User: The target is an RNA binding protein from Plasmodium.

Target sequence: MENKLSRLFPTEPTSSLVKIKNIAPFEGELEIQNFLGHMVDVCLMRVDREKNEAYALVHSNEEASHLLRLYKVILKNMIFLCSNGRDVETEIDIEIFDKDEERTFWRDAKRNNLYFNICCNAQK

Starting minibinder sequence: SPEEEQIIQIARYLAQYMAPAVRRRGRKAVRRAIRKTVRILREAGISRRTRREVGRILREGMDQ

Predicted starting complex, target first:
């Protein structure tokens, strides 16, 4: 009911698309969105459970880089402690798509008619 | 600095999970993770004041 979906997404690389890897510790998209929201405002998000990944578009490359820095300095070694006791073998990791990877991602998303969750009510 | 204020805010978010983490993993493991995190903050150039505050917040969270 408050989840909005969009097929309107960038057609050119933004350097602002972030990949979250090894998302099994998160129970769902909302938990991932809340986790990221402590660091940056997320514009669009999609979860791919088959690849164990989530994809988040943020407002700029500067914000994406800021997210990576905050993750590395305070969250990386703490985040597995915050899981609901699920046993995971790999650590959650966060990367920014390079331009070629991002271009391919958006092309594939358009070809496959993918939808993204709109995360427009960002806090702070 | 805005970044350091945000780091403190994130520490407050993490603090709510510290007591559950102690119950699942033990106090020694959680303390070790906190110490490692404070060390990483130091290596990243985060001020001593902020590192101390982060450590305090997380350790207080261990007690509920």

Advisor: All structures and binding effects here are computed estimates, and only experiments could confirm them.

User: The first mutant carries E3T, M18L and L41S. In the binder's first helix, E3 forms a salt bridge with target R69 and M18 touches target M78. L41, in the second helix, rests on target V73. What happens?

Advisor: It scores far below the starting design. T3 touches target H66 instead and L18 keeps M78, while S41 hardly reaches V73. Losing the charge pair and the nonpolar contact could both be costly.

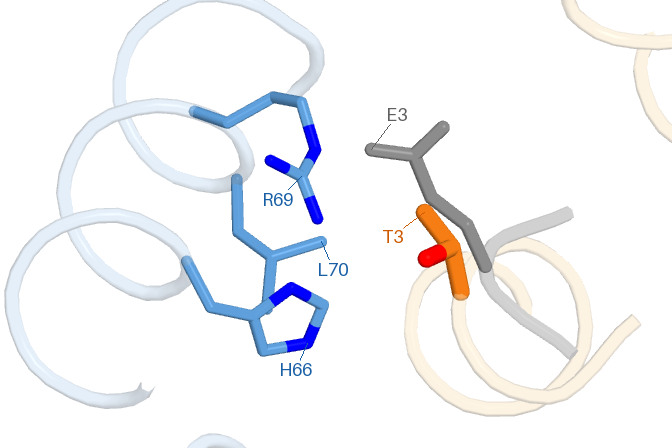
E3T with target H66, R69 and L70, with the old side chain gray, the new one orange and target residues blue. In every panel, a dashed line is a polar contact in that particular model; the description keeps to bonds found in a majority of the models.

User: What about E3Y, L14Y and K36Q? Besides E3's salt bridge, these affect L14, which lies against target L75 and M78, and K36, which hydrogen-bonds to target N77.

Advisor: The predicted loss is large. Y3 lies on target H66 and L70, Y14 trades L75 for C82, and Q36 only grazes N77. The rings find new partners, but perhaps too poorly fitting to replace the lost interactions.

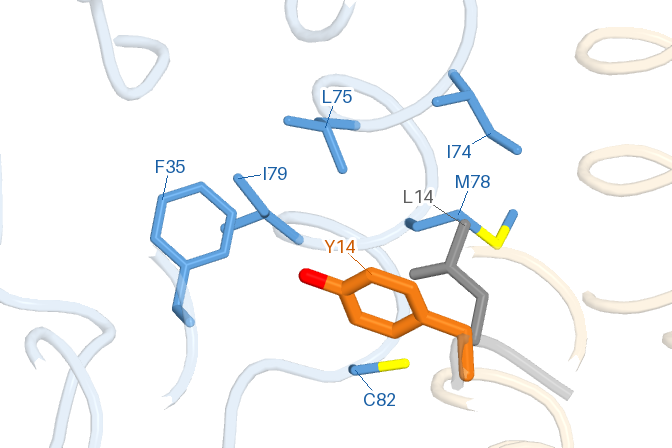
L14Y with target F35, I74, L75, M78, I79 and C82.

User: And Q6H alone? Binder Q6 touches target L70 and hydrogen-bonds to H66 and the backbone of M39.

Advisor: This mutant is predicted to bind much more weakly. Yet H6 keeps those interactions and adds packing against target M39, so the contacts do not explain the drop.

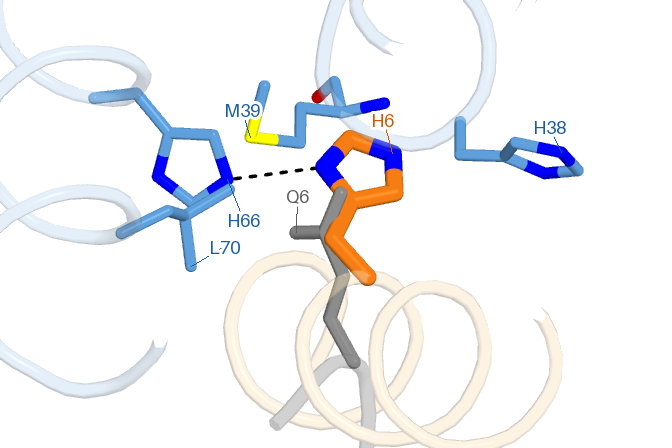
Q6H with target H38, M39, H66 and L70.

User: Next come E3D, L14I and L58I. E3 pairs with target R69, L14 touches target L75 and M78, and third-helix L58 just brushes M78.

Advisor: It is far inferior by the score, with no reliable binding arrangement. The substitutions look conservative, but aspartate has less reach than glutamate, and isoleucine branches closer to the backbone than leucine. Either might spoil the fit.

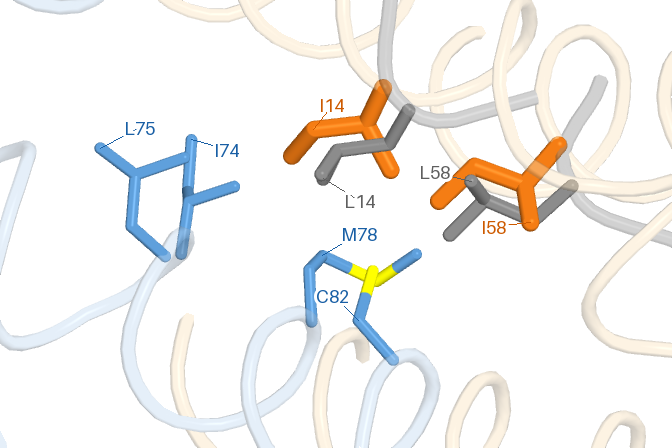
L14I and L58I with target I74, L75, M78 and C82.

User: How do R24F, V30Y and I46K fare? R24 hydrogen-bonds to the backbone of target L81 and S83. V30 and the loop residue I46 only skim target L81 and R69, respectively.

Advisor: They give a large predicted loss, and the binder's placement becomes uncertain. Phenylalanine cannot make arginine's side-chain hydrogen bonds, and K46 might be repelled by target R69.

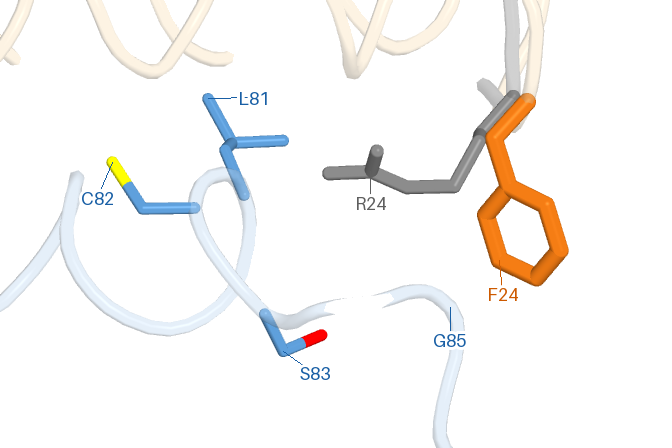
R24F, laid onto the earlier design's pose, with target L81, C82, S83 and G85.

User: Consider E3I, I10T and A44L. E3 pairs with target R69, I10 sits against target L70, I74 and L75, and A44 hydrogen-bonds through its backbone to R69.

Advisor: This is expected to be a much weaker binder, and no dependable pose emerges. Possible causes are the missing salt bridge, a polar threonine facing a hydrophobic patch, and crowding at position 44.

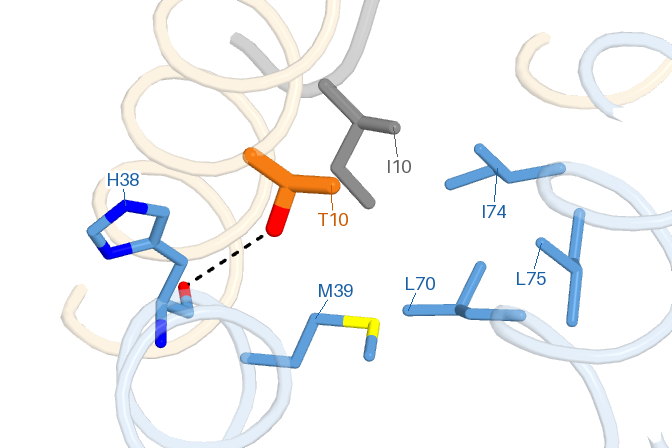
I10T with target H38, M39, L70, I74 and L75.

User: What of L14V, V30R and K36S? L14 contacts target L75 and M78, V30 is marginally in touch with target L81, and K36 bonds to target N77.

Advisor: The mutant scores far below the start and has no trustworthy docking position. Valine and serine may be too short to reach the old partners.

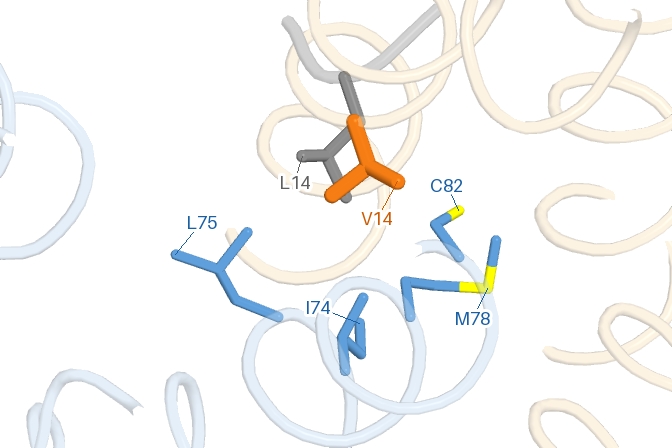
L14V with target I74, L75, M78 and C82.

User: Now take I10A, A11Q and Y13G, all in the first helix. I10 covers target L70, I74 and L75, A11 grazes I74, and Y13 leans on target H38.

Advisor: Predicted binding is much weaker, and the complex cannot be modelled with confidence. Alanine removes hydrophobic bulk, and glycine tends to destabilize helices. The starting sequence remains the best design so far.

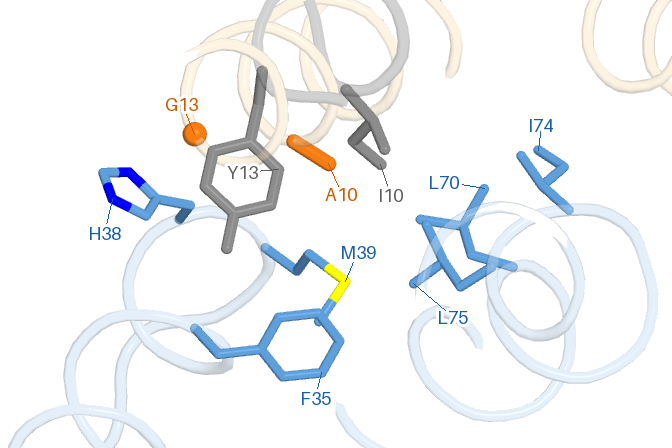
I10A and Y13G with target F35, H38, M39, L70, I74 and L75.

User: What does L41Q do by itself? Binder L41 rests on target V73.

Advisor: It scores above the start and becomes the best design so far. Q41 still lies against V73 and also hydrogen-bonds to its backbone, while binder I34 gains contact with target M78. Glutamine probably suits this spot because it is long enough to pack and ends in a polar amide.

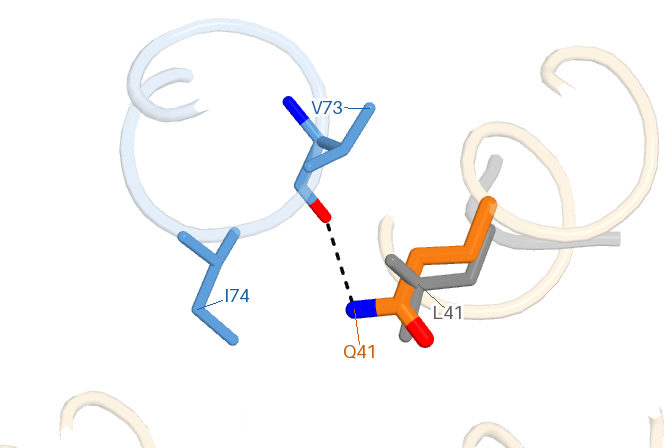
L41Q with target V73 and I74.

User: On that design, what about Q6H, Y17N and M18A? Q6 now hydrogen-bonds to target H66 and the H38 and M39 backbone, and touches L70. Y17 contacts target C82, and M18 contacts target M78.

Advisor: The mutant is predicted to bind more tightly, so all three carry forward. H6 bonds to the target's H38 backbone and touches M39 and L70. N17 packs against target L81 and bonds to its backbone, while A18 scarcely reaches it. Smaller side chains may let the helix settle differently. Since Q6H alone scored poorly, its effect may depend on context, or the other two may outweigh it.

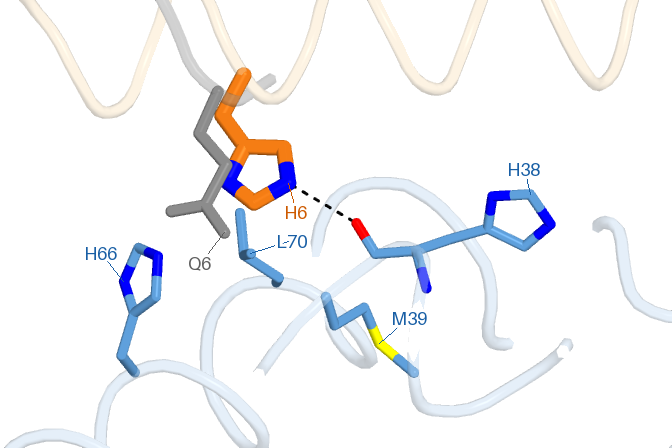
Q6H with target H38, M39, H66 and L70.

User: What if N17Y restores the tyrosine? N17 touches target L81 and hydrogen-bonds to its backbone.

Advisor: That is inferior by the score to the best design so far, so N17 stays. Y17 touches target L81 and C82 without the hydrogen bond. Binder L14 loses L81 and A21 loses target F80, suggesting that tyrosine disturbs its neighbors' fit.

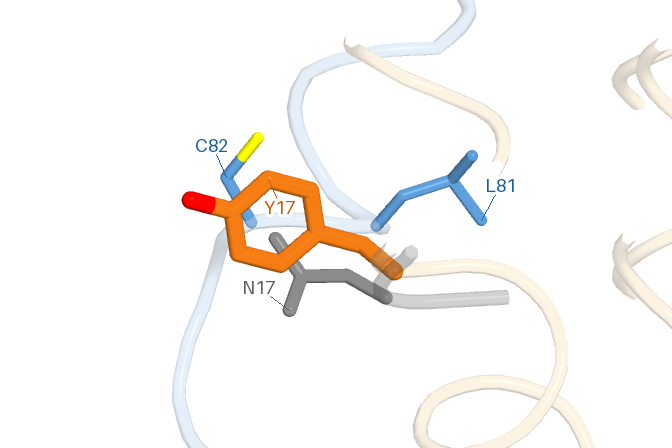
N17Y with target L81 and C82.

User: How about I7Y, I34E and T37L? I7 contacts target V73 and I74, I34 contacts target M78, and T37 touches both I74 and M78.

Advisor: A large loss is predicted, with no convincing bound arrangement. Glutamate puts a charge beside a nonpolar methionine, and the two bulkier residues may crowd target I74.

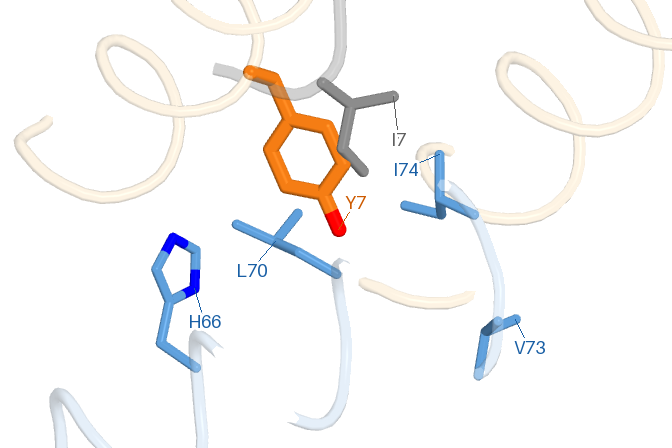
I7Y with target H66, L70, V73 and I74.

User: And H6Q, I7V and N17K? H6 bonds to the target's H38 backbone and touches M39 and L70. I7 lies on target V73 and I74, and N17 bonds to target L81.

Advisor: The mutant is expected to be a weaker binder. Q6 bonds to target M39 and H66, and V7 loses V73. Like tyrosine, K17 touches L81 and C82 without a hydrogen bond, and the same neighboring contacts disappear, so position 17 may contribute.

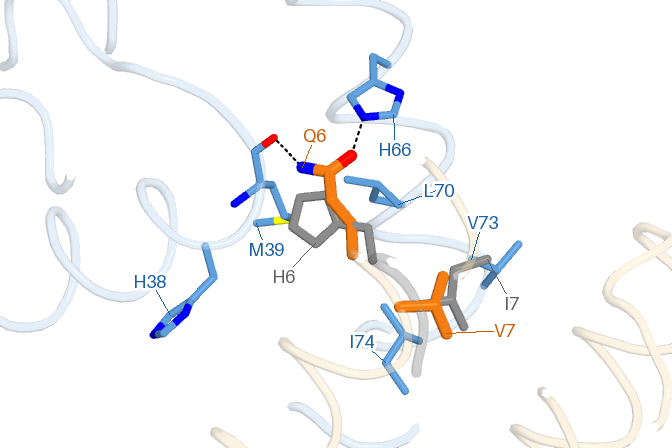
H6Q and I7V with target H38, M39, H66, L70, V73 and I74.

User: What follows from P20A, R25H and K36E? P20 has no consistent target partner. R25 touches target F80 and forms salt bridges with D87 and E89, while K36 touches target N77.

Advisor: The score is essentially unchanged, and the substitutions are not kept. A20 has no steady partner either, and E36 barely meets N77. H25 bonds to the target's R86 backbone and touches D87 and V88, which may offset the lost salt bridges.

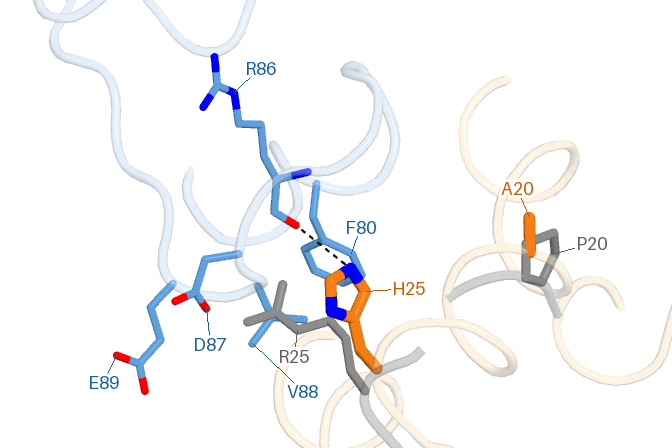
R25H and P20A with target F80, R86, D87, V88 and E89.

User: Then R25S, K36L and T37S? R25 engages target F80, D87 and E89, K36 touches target N77, and T37 sits on target I74 and M78.

Advisor: This scores far below the best design so far. L36 keeps N77, but S25 only skims target D87 and V88, and S37 loses I74. The serines probably leave too little side chain for packing.

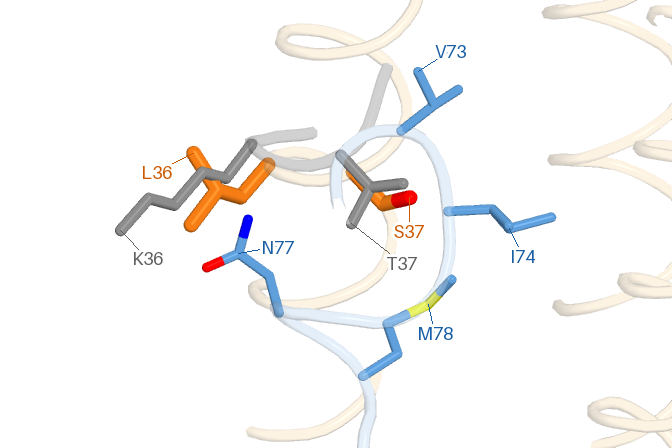
T37S and K36L with target V73, I74, N77 and M78.

User: What about Q41I, A44R and L58W? Q41 bonds to the target's V73 backbone, A44's backbone bonds to target R69, and L58 now touches target M78.

Advisor: The mutant is predicted to bind far more weakly, and its position on the target is unresolved. Isoleucine cannot supply glutamine's hydrogen bond, R44 may repel R69, and tryptophan may be too bulky.

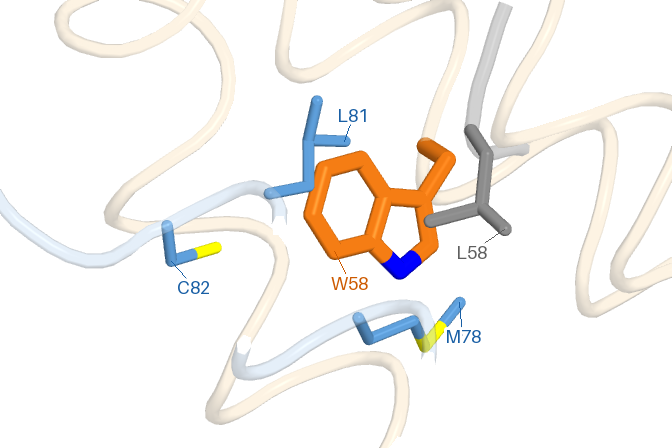
L58W with target M78, L81 and C82.

User: How do Y13T, L14M and K36R compare? Y13 touches target H38, L14 contacts target I74, L75, M78 and L81, and K36 touches target N77.

Advisor: They score about level with the best design so far, which stays. T13 nearly loses H38, but M14 reaches it along with target L75, L81 and C82. R36 keeps N77. Flexible, nonpolar methionine seems a workable substitute for leucine.

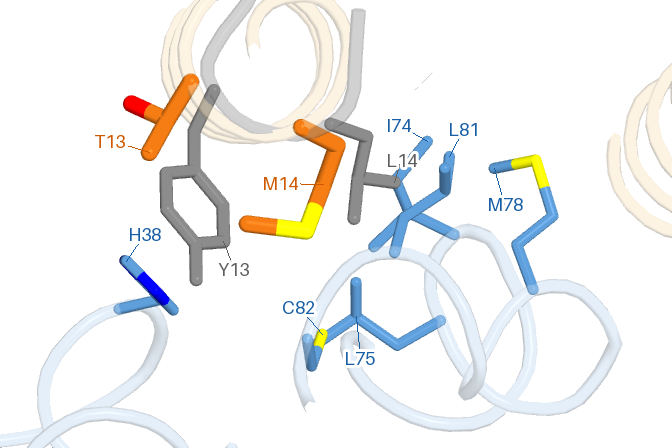
L14M and Y13T with target H38, I74, L75, M78, L81 and C82.

User: And I10L, R24N and K36N? I10 touches target I74 and L75, R24 bonds to the target's G85 backbone, and K36 contacts target N77.

Advisor: Predicted binding hardly changes, and none is carried forward. L10 lies against target H38, M39, L70 and I74. N24 only brushes target G85 and D87, and N36 has no lasting contact. Either those polar contacts matter little, or leucine compensates.

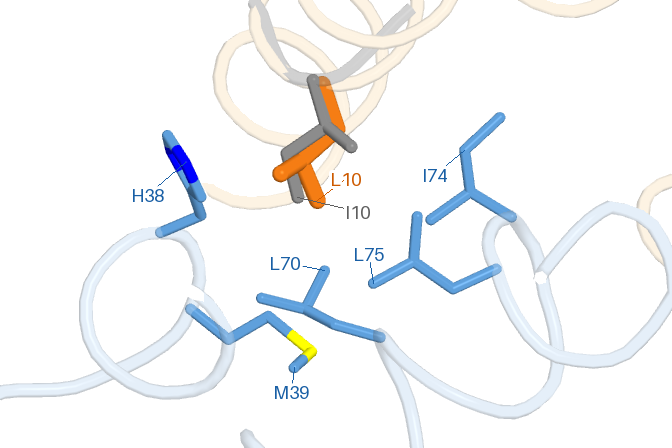
I10L with target H38, M39, L70, I74 and L75.

User: What happens with Y13D, N17W and R25L? Y13 touches target H38, N17 bonds to the target's L81 backbone, and R25 contacts target F80 and pairs with D87 and E89.

Advisor: The mutant is superior by the score and becomes the best design so far. D13 hardly touches H38, W17 lies on L81, and L25 packs against target F80, R86 and V88. Nonpolar packing may more than repay the lost polar interactions, though no substitution can be credited individually.

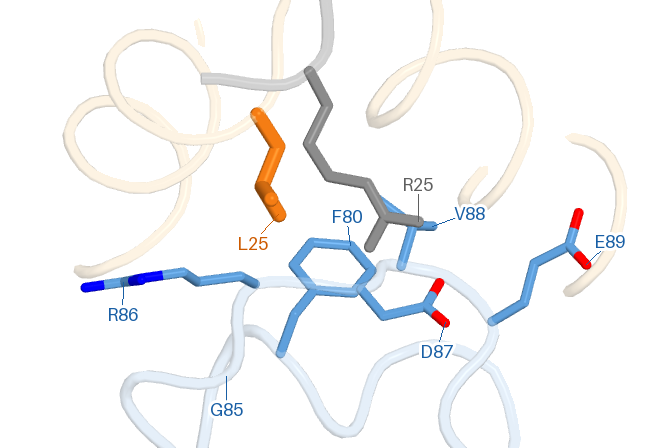
R25L with target F80, G85, R86, D87, V88 and E89.

User: Which design is best overall, and what does this target want?

Advisor: That last mutant, with Q6H, Y13D, Y17W, M18A, R25L and L41Q relative to the start, is best. It scores far above the starting design, with a confidently modelled interface.

Final sequence: SPEEEHIIQIARDLAQWAAPAVRRLGRKAVRRAIRKTVRIQREAGISRRTRREVGRILREGMDQ

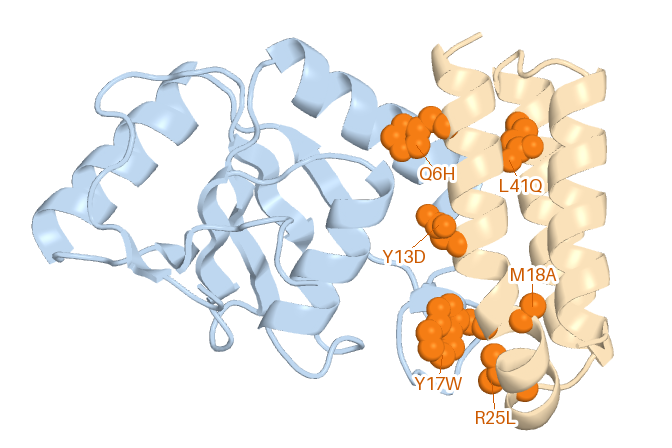
The final complex, with the target pale blue, the binder pale orange and side chains that differ from the start as orange spheres.

The predictions favor a hydrophobic center: binder I7, I10 and L14 against target L70, V73, I74, L75 and L81, with binder I34 and T37 on target M78. Leucine at 10 and methionine at 14 appear tolerated. Binder W17, A21 and L25 extend this surface over target F80, L81 and V88.

Around it, they favor polar side chains that reach specific partners. Binder Q41, bonding to the target's V73 backbone, is the only gain isolated to one substitution. Binder E3 pairs with target R69, and H6 bonds to target H38 and H66, though histidine appears in a gain only alongside other changes. Positions 13 and 36 seem permissive.

The predictions disfavor replacing binder E3, shrinking the side chains at 10, 14 or 37, placing a charge at 34, and adding bulk at 44. These cautions come from combined substitutions, so each is an inference.